The target was a bacterial stress-response A/B barrel domain-containing protein. Its site was a largely helical surface, with a small hydrophobic patch among mostly acidic side chains.

Target sequence: MFIHSVYFWLKPALSAQDHQTFLEGIASLTEIETVAHGYWGKPAATDRPIIEKGYSYGLVLVFKDQEAHDAYQVDPVHDLFRERCSPFWNRVTIFDTVQEA

The binder was an antibody Fv, with heavy (HC) and light (LC) chains each numbered sequentially.

Starting design: VH: QVQLVQSGAEVKKPGASVKVSCKGSGYTSTKFFIHWVRQAPGQRLEWIGEIYVKFSLSKYNQKFKGRVTLTVDISASTAYMELSSLRSEDTAVYYCARSDKRSLGEYKIGIWGQGTLVTVSS VL: DVVMTQSPLSLPVTPGEPASISCRSSQSLLTGTGVTRLNWYLQKPGQSPQLLIYGASNRASGVPDRFSGSGSGTDFTLKISRVEAEDVGVYYCMQSIQSPYTFGQGTKVEIK

Predicted starting complex, target first:
């Protein structure tokens, strides 16, 4: 399995409408056909020093394989998300993980 | 099987607005795009924008920024394009179009409405 | 904007003969994952555009196999192996690599 984990730091002064647009955008990514499982949300209420909690939203997408992930990357919904929503964040961090056999 | 039926021809004066409708054959899925494209007389096709129906998420050709709004009414299976502050150069046939299938990397815009002539004259 | 340039702009043909239409883009239409964002459309007289080819080389459903697309990067070709009377109209290439999506000028194919 290929696991695509994305963490967004949103701009602090987003309007309510821009914030809602981002949430709808992130949700639309989870519905792209090649996504096997998709989850997103806010940082959990955990408080150990090693935990990264500075991000605004996390997104975890699970794909059957790298080919399915590559198809996601060129999906029209993904292109729309990037164009419409990329102005809403200051930072994105991505972790791509392949399941060990 | 999927058909797009557009509203009838319109004649407008400069400065007015026009709202063109695009009725589909029932939205059993909302995970698709409606594109809007126009063609002025004797000119090439020009992309206006798109809307992803499920989330009403849209993007526009910046040429029309501030003058075009795309909307959808899912219960009526109808998409709308509104163009404001009309000018004589907005005289064109306006088309709505839909992907014939969701594409995994090709923008297959294969199902087109019949077109709506909008004439802007003083 | 990505500029799409077609050649020729007018193409008179004799039925049964081959036809070839060129399309060139001002930048590559190839995505980082190998997908090419180029479509071909036919607009018959008085009709809406109809999709012929997507992804540079894939025929749309119901399109006759006399139509084929080829090319990569910035140079693309649509071929009609044997032109039929019903193939008259204006052919457009379209790119969807970058917003706004843009079309070529059109190539008018007509019977001599």
């Amino acid at each position: 399995m290929f696991i695509h984990s994305v963490y967004f730091w949103l701009k602090p002064a987003l309007s309510a409408q821009d914030h809602q647009t981002f949430l709808e955008g992130i949700a639309s990514l989870t519905e792209i056909e090649t996504v096997a499982h998709g989850y997103w949300g806010k940082p959990a209420a955990t408080d150990r020093p090693i935990i990264e909690k500075g991000y605004s939203y996390g997104l975890v997408l699970v794909f059957k394989d790298q080919e399915a992930h590559d198809a996601y990357q060129v999906d029209p919904v993904h292109d729309l998300f990037r164009e419409r929503c990329s102005p809403f964040w200051n930072r994105v961090t991505i972790f791509d993980t392949v399941q060990e056999a | 099987q999927v058909q797009l039926v557009q509203s009838g021809a319109e004649v407008k004066k400069p400065g007015a607005s026009v709202k063109v409708s695009c009725k589909g054959s029932g939205y059993t899925s909302t995970k698709f795009f409606i594109h809007w494209v126009r063609q002025a007389p004797g000119q090439r096709l020009e992309w206006i924008g798109e809307i992803y129906v499920k989330f009403s998420l849209s993007k526009y050709n910046q040429k029309f920024k501030g003058r075009v709004t795309l909307t959808v009414d899912i219960s009526a299976s109808t998409a709308y394009m509104e163009l404001s502050s009309l000018r004589s150069e907005d005289t064109a046939v306006y088309y709505c179009a839909r992907s014939d299938k969701r594409s995994l990397g090709e923008y297959k815009i294969g199902i087109w409405g019949q077109g709506t002539l909008v004439t802007v004259s003083s | 904007d990505v500029v799409m340039t077609q050649s020729p702009l007018s193409l008179p043909v004799t039925p049964g003969e081959p036809a070839s239409i060129s399309c060139r883009s001002s930048q590559s239409l190839l995505t980082g994952t190998g997908v090419t964002r180029l479509n071909w459309y036919l607009q018959k007289p008085g009709q809406s555009p109809q999709l012929l080819i997507y992804g540079a080389s894939n025929r749309a459903s119901g399109v006759p196999d006399r139509f084929s697309g080829s090319g990569s990067g910035t140079d693309f070709t649509l071929k009609i192996s044997r032109v039929e009377a019903e193939d008259v109209g204006v052919y457009y290439c379209m790119q969807s690599i970058q917003s706004p999506y843009t079309f070529g000028q059109g190539t008018k194919v007509e019977i001599k």

All structures and binding outcomes came from calculations on modelled complexes, and none was measured. Residues without a chain label belong to the target.

The first design combined HC S58E with LC S99Y and greatly underperformed the start in silico. HC S58 had hydrogen-bonded to R84 through its backbone, while LC S99 grazed E83. The variant could not be placed reliably, leaving the cause unresolved.

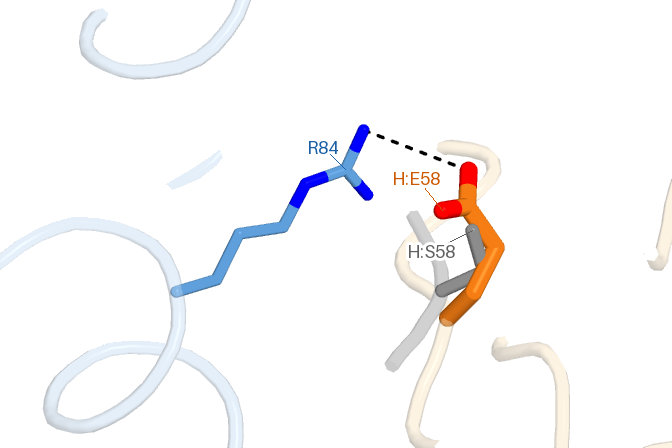
HC S58E beside R84, with the old side chain gray, the new one orange and target residues blue. Here and below, any dashes link polar atoms that lie close in one sampled model; the text counts only contacts that most of the models share.

HC F55Y with LC T33N improved predicted binding and became the running best. The tyrosine kept the ring's contacts with E24, A27, S28 and E31 and added a hydrogen bond to E31. LC N33 lay against D70 and V74 as threonine had, and HC Y52 gained contact with L80. The new bond plausibly helped, although neither substitution was tested alone.

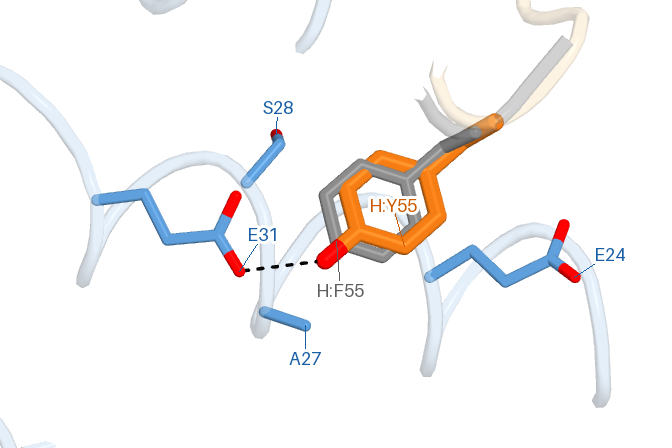
HC F55Y with E24, A27, S28 and E31.

The calculation strongly disfavored HC Y55F with LC S99I. Both substitutions removed hydroxyls from residues that formed hydrogen bonds in the running best, to E31 and E83 respectively. No dependable complex emerged, perhaps because those carboxylates now faced nonpolar groups.

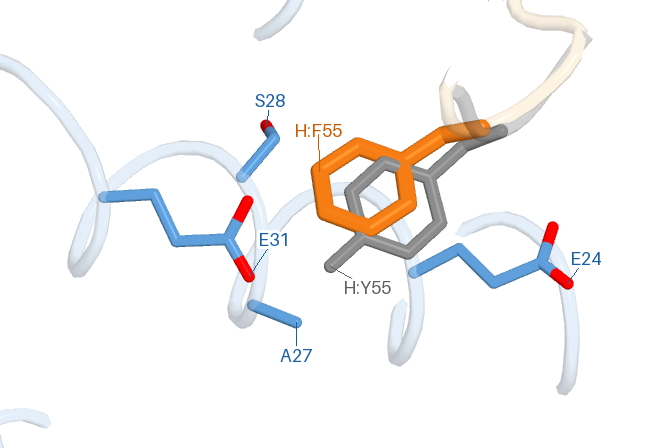
HC Y55F, overlaid on the earlier pose, with E24, A27, S28 and E31.

With HC L57F and LC N33G, predicted binding was much reduced. The phenylalanine pressed against E24, G25, L80 and R84, where leucine had only skimmed the surface. Glycine, however, gave up most of the contact with D70 and V74, and LC S99 lost its bond to E83. These losses may have outweighed the added packing.

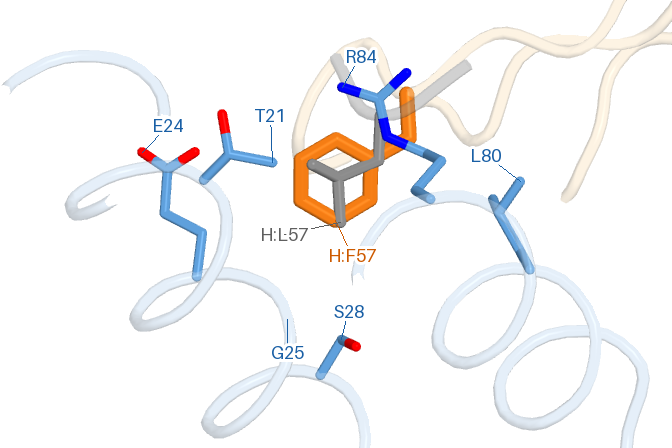
HC L57F among E24, G25, L80 and R84.

A design carrying HC F33Y and HC L57I underperformed by a wide margin in silico. HC F33 had rested on the hydrophobic patch of P76, V77 and L80, whereas HC L57 was loosely engaged. Burying a hydroxyl on that patch could be costly, but the new complex was too uncertain to show this.

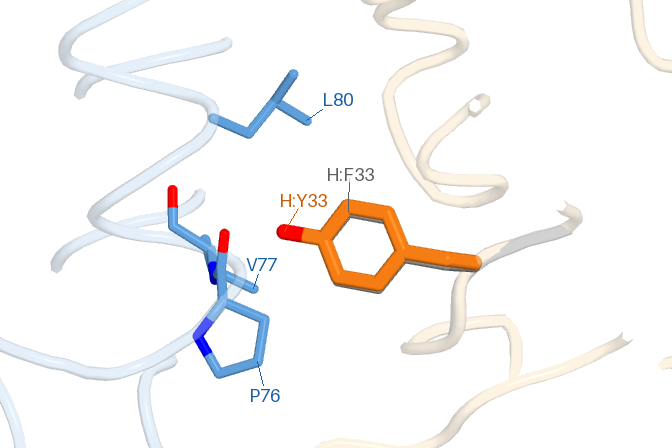
HC F33Y, overlaid on the earlier pose, with P76, V77 and L80.

Pairing HC Y55T with HC Y107W reduced predicted binding. The short threonine only brushed E24 and S28 and lost the bond to E31. Tryptophan stayed on P76 and met D75, trading a hydrogen bond to D79 for one to D75. That exchange apparently did not offset the missing ring at HC 55.

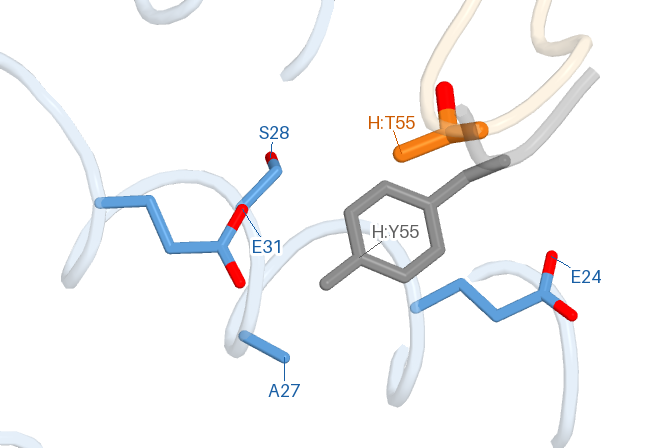
HC Y55T with E24, A27, S28 and E31.

HC Y52T together with HC Y107F was heavily disfavored by the calculation. The former removed a ring that had covered V77 and L80, and the latter removed the hydroxyl suited to bonding D79. Either loss could have mattered, and the variant's position remained uncertain.

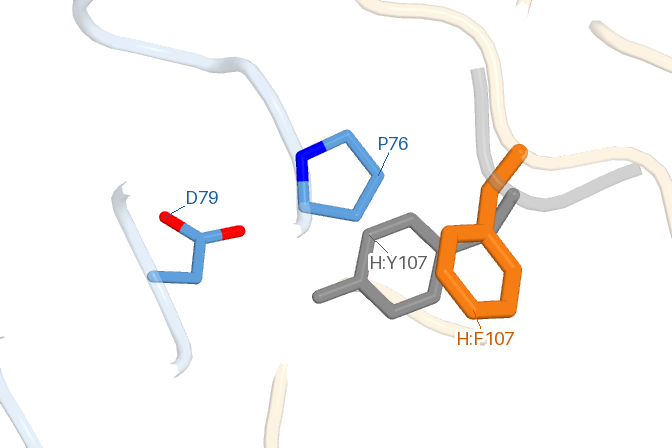
HC Y107F beside P76 and D79.

Introducing HC Y52F and LC T31F gave a design that underperformed in silico. HC F52 kept V77 but exchanged L80 for S28, while LC F31 contacted V74 as threonine had. HC K31 also gained a salt bridge to E31, so the contacts did not clearly explain the decline.

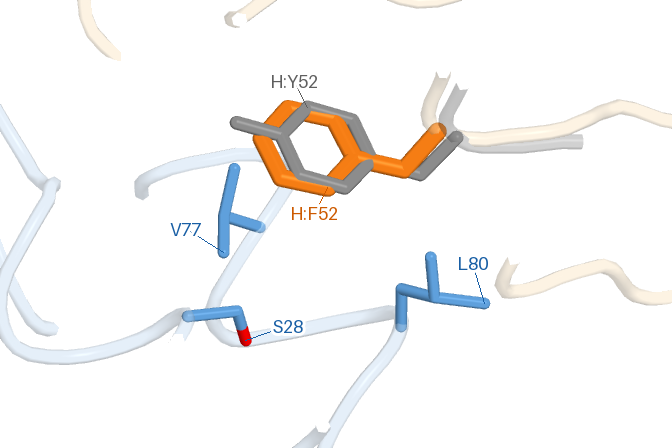
HC Y52F with S28, V77 and L80.

HC F33L with HC Y107W left predicted binding essentially unchanged, and the running best was retained. Leucine reached P76 but not V77 or L80, and tryptophan contacted P76 without bonding D79. Meanwhile HC Y52 left L80 for S28 and a hydrogen bond to E31, which may have compensated.

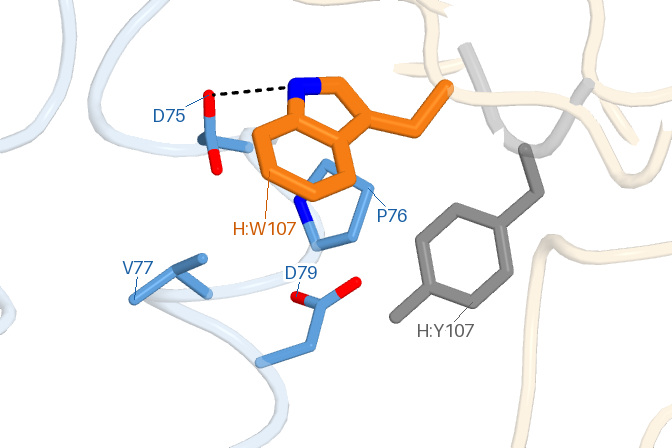
HC Y107W with D75, P76, V77 and D79.

For HC E50R and HC L104Y, predicted binding was sharply reduced. HC E50 had only grazed L80, and HC L104 had no consistent partner, so lost contacts explained little. Charge reversal or added bulk might have disturbed the binding loops, but there was no trustworthy complex to examine.

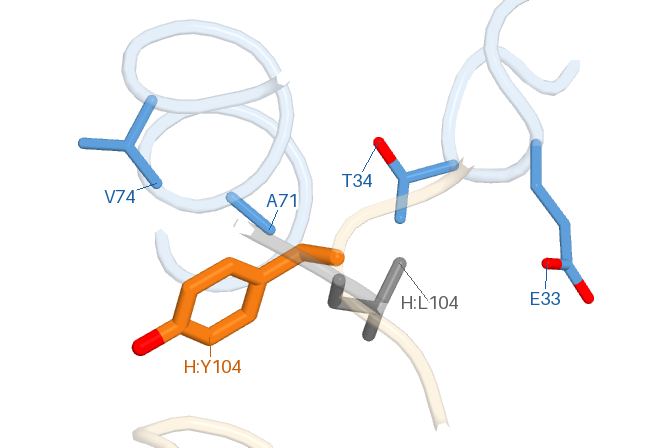
HC L104Y with E33, T34, A71 and V74.

The calculation disfavored HC K54Q combined with LC S99N. Asparagine preserved the hydrogen bond to E83 and added packing there. Neutral glutamine, by contrast, scarcely reached E31, with which lysine had formed a salt bridge. The lost charge pair seemed the likelier cause.

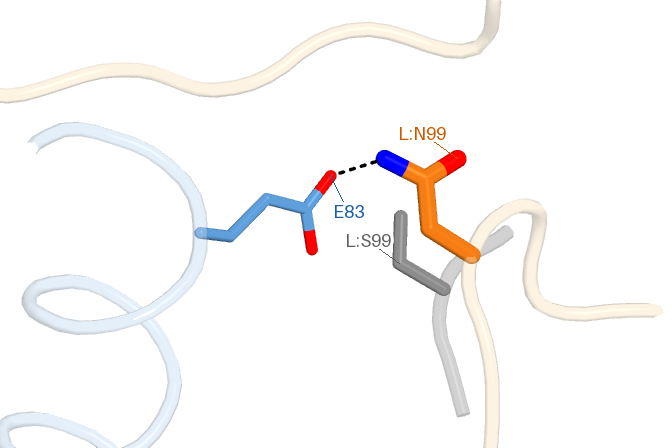
LC S99N beside E83.

HC Y52E with LC S99Y greatly underperformed in silico. A carboxylate replaced the ring on V77 and L80, and a bulky ring replaced the serine bonded to E83. No reliable arrangement was found, though an acid would be expected to suit neither the hydrophobic patch nor its acidic surroundings.

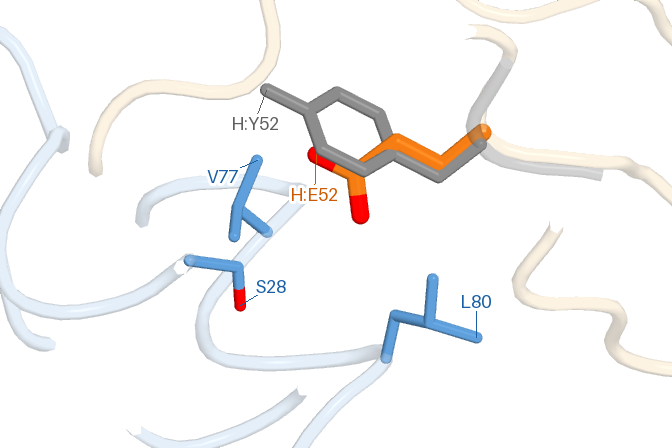
HC Y52E, overlaid on the earlier pose, with S28, V77 and L80.

HC L104S with LC N33T was favored by the calculation and became the running best. Serine lightly touched P76, where leucine had lacked a steady partner, and the restored threonine kept contact with D70 and V74. Such small differences did not explain the gain, although removing an unengaged hydrophobic side chain may have helped.

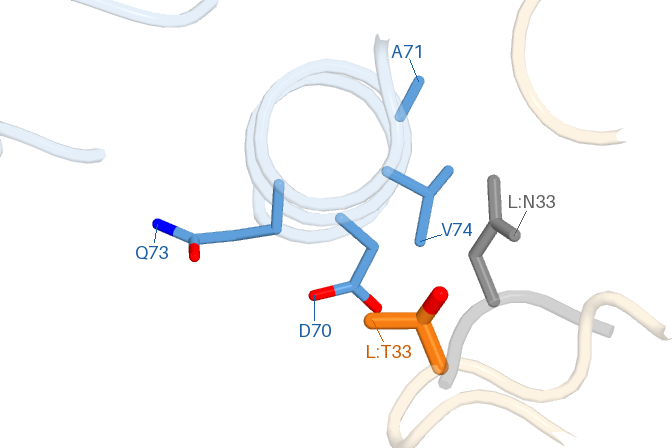
LC N33T with D70, A71, Q73 and V74.

On that background, HC F33T and HC R102K greatly reduced predicted binding. HC R102 had made only glancing contact with E33, whereas HC F33 had spanned P76, V77 and L80. A small polar residue probably covered that patch poorly, though the variant's contacts could not be established.

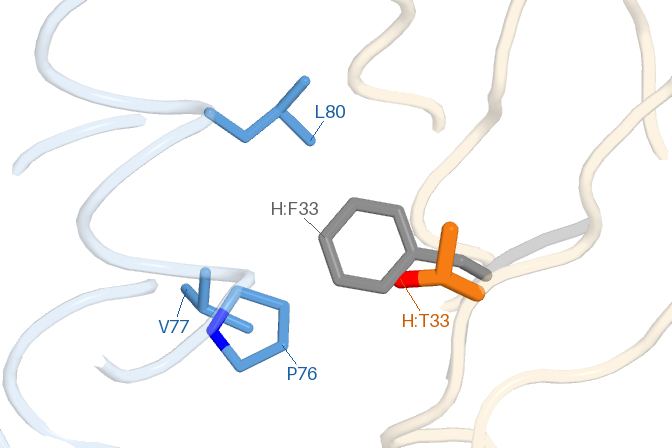
HC F33T with P76, V77 and L80.

HC F33Y plus HC S58E was strongly disfavored by the calculation. The substitutions added a hydroxyl at the hydrophobic patch and a charge at the residue whose backbone bonded R84. As when each had appeared with another partner, no credible complex resulted, casting suspicion on both without isolating either.

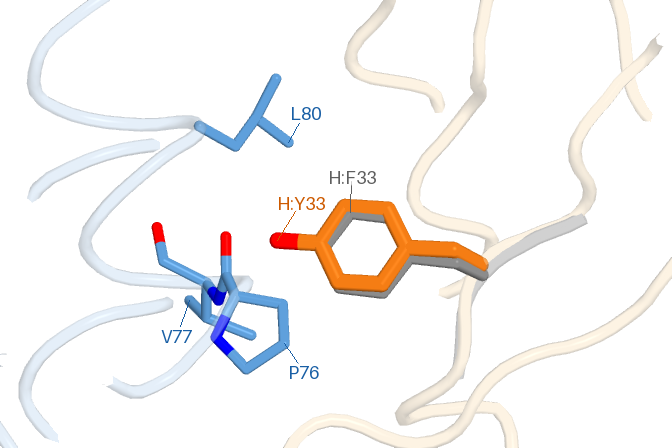
HC F33Y, superimposed on the earlier pose, beside P76, V77 and L80.

The design with HC S58W and HC G105M underperformed severely in silico. Tryptophan retained the backbone bond to R84 and also lay against that residue, while HC L57 gained contact with L80. Methionine found no steady partner where glycine had brushed V74 and P76. The contacts hardly accounted for so large a drop, but the loop may have needed glycine's small size or flexibility.

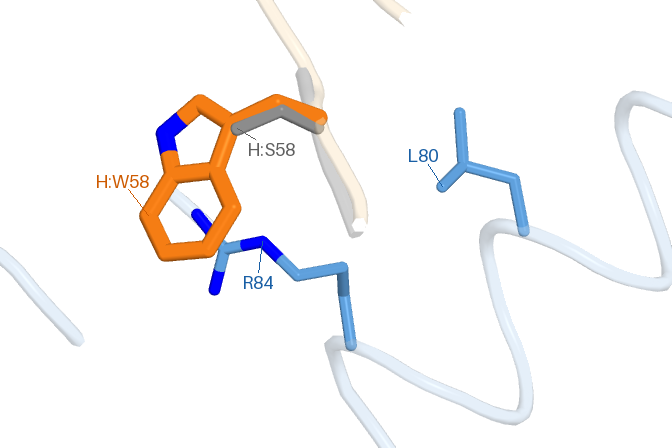
HC S58W with L80 and R84.

The best design overall differed from the start by HC F55Y and HC L104S, LC 33 having returned to threonine. It far outperformed the start in silico, and its interface was modelled with confidence.

Final design: VH: QVQLVQSGAEVKKPGASVKVSCKGSGYTSTKFFIHWVRQAPGQRLEWIGEIYVKYSLSKYNQKFKGRVTLTVDISASTAYMELSSLRSEDTAVYYCARSDKRSSGEYKIGIWGQGTLVTVSS VL: DVVMTQSPLSLPVTPGEPASISCRSSQSLLTGTGVTRLNWYLQKPGQSPQLLIYGASNRASGVPDRFSGSGSGTDFTLKISRVEAEDVGVYYCMQSIQSPYTFGQGTKVEIK

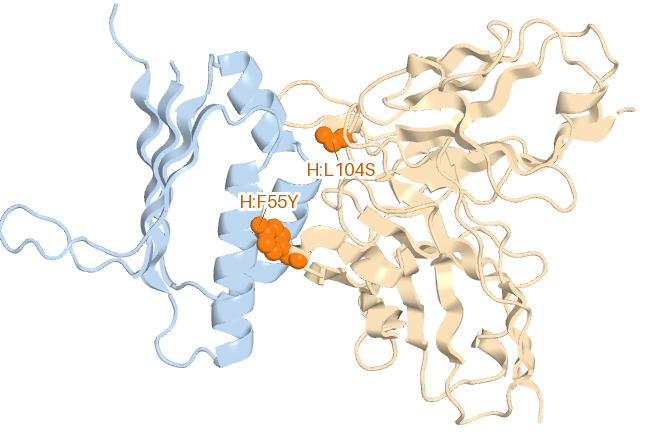
The final complex, with the target pale blue, the binder pale orange and side chains differing from the start as orange spheres.

The predictions favored covering P76, V77 and L80 with the rings of HC F33 and HC Y52, and meeting the surrounding acids with donors and positive charges. E31 was served by HC K54 and HC Y55, D79 by HC Y107 and LC R37, and E83 by HC K59 and LC S99. LC T31 and LC T33 rested against V74, and the backbone of HC S58 held R84.

Because substitutions came in pairs, individual preferences remained inferences. The calculations leaned toward small residues at HC 104 and HC 105, and tolerated leucine at HC 33 alongside tryptophan at HC 107. They argued against polar groups at HC 33, losing the tyrosine at HC 52 or HC 55, neutralizing HC 54, and enlarging HC 58 or LC 99.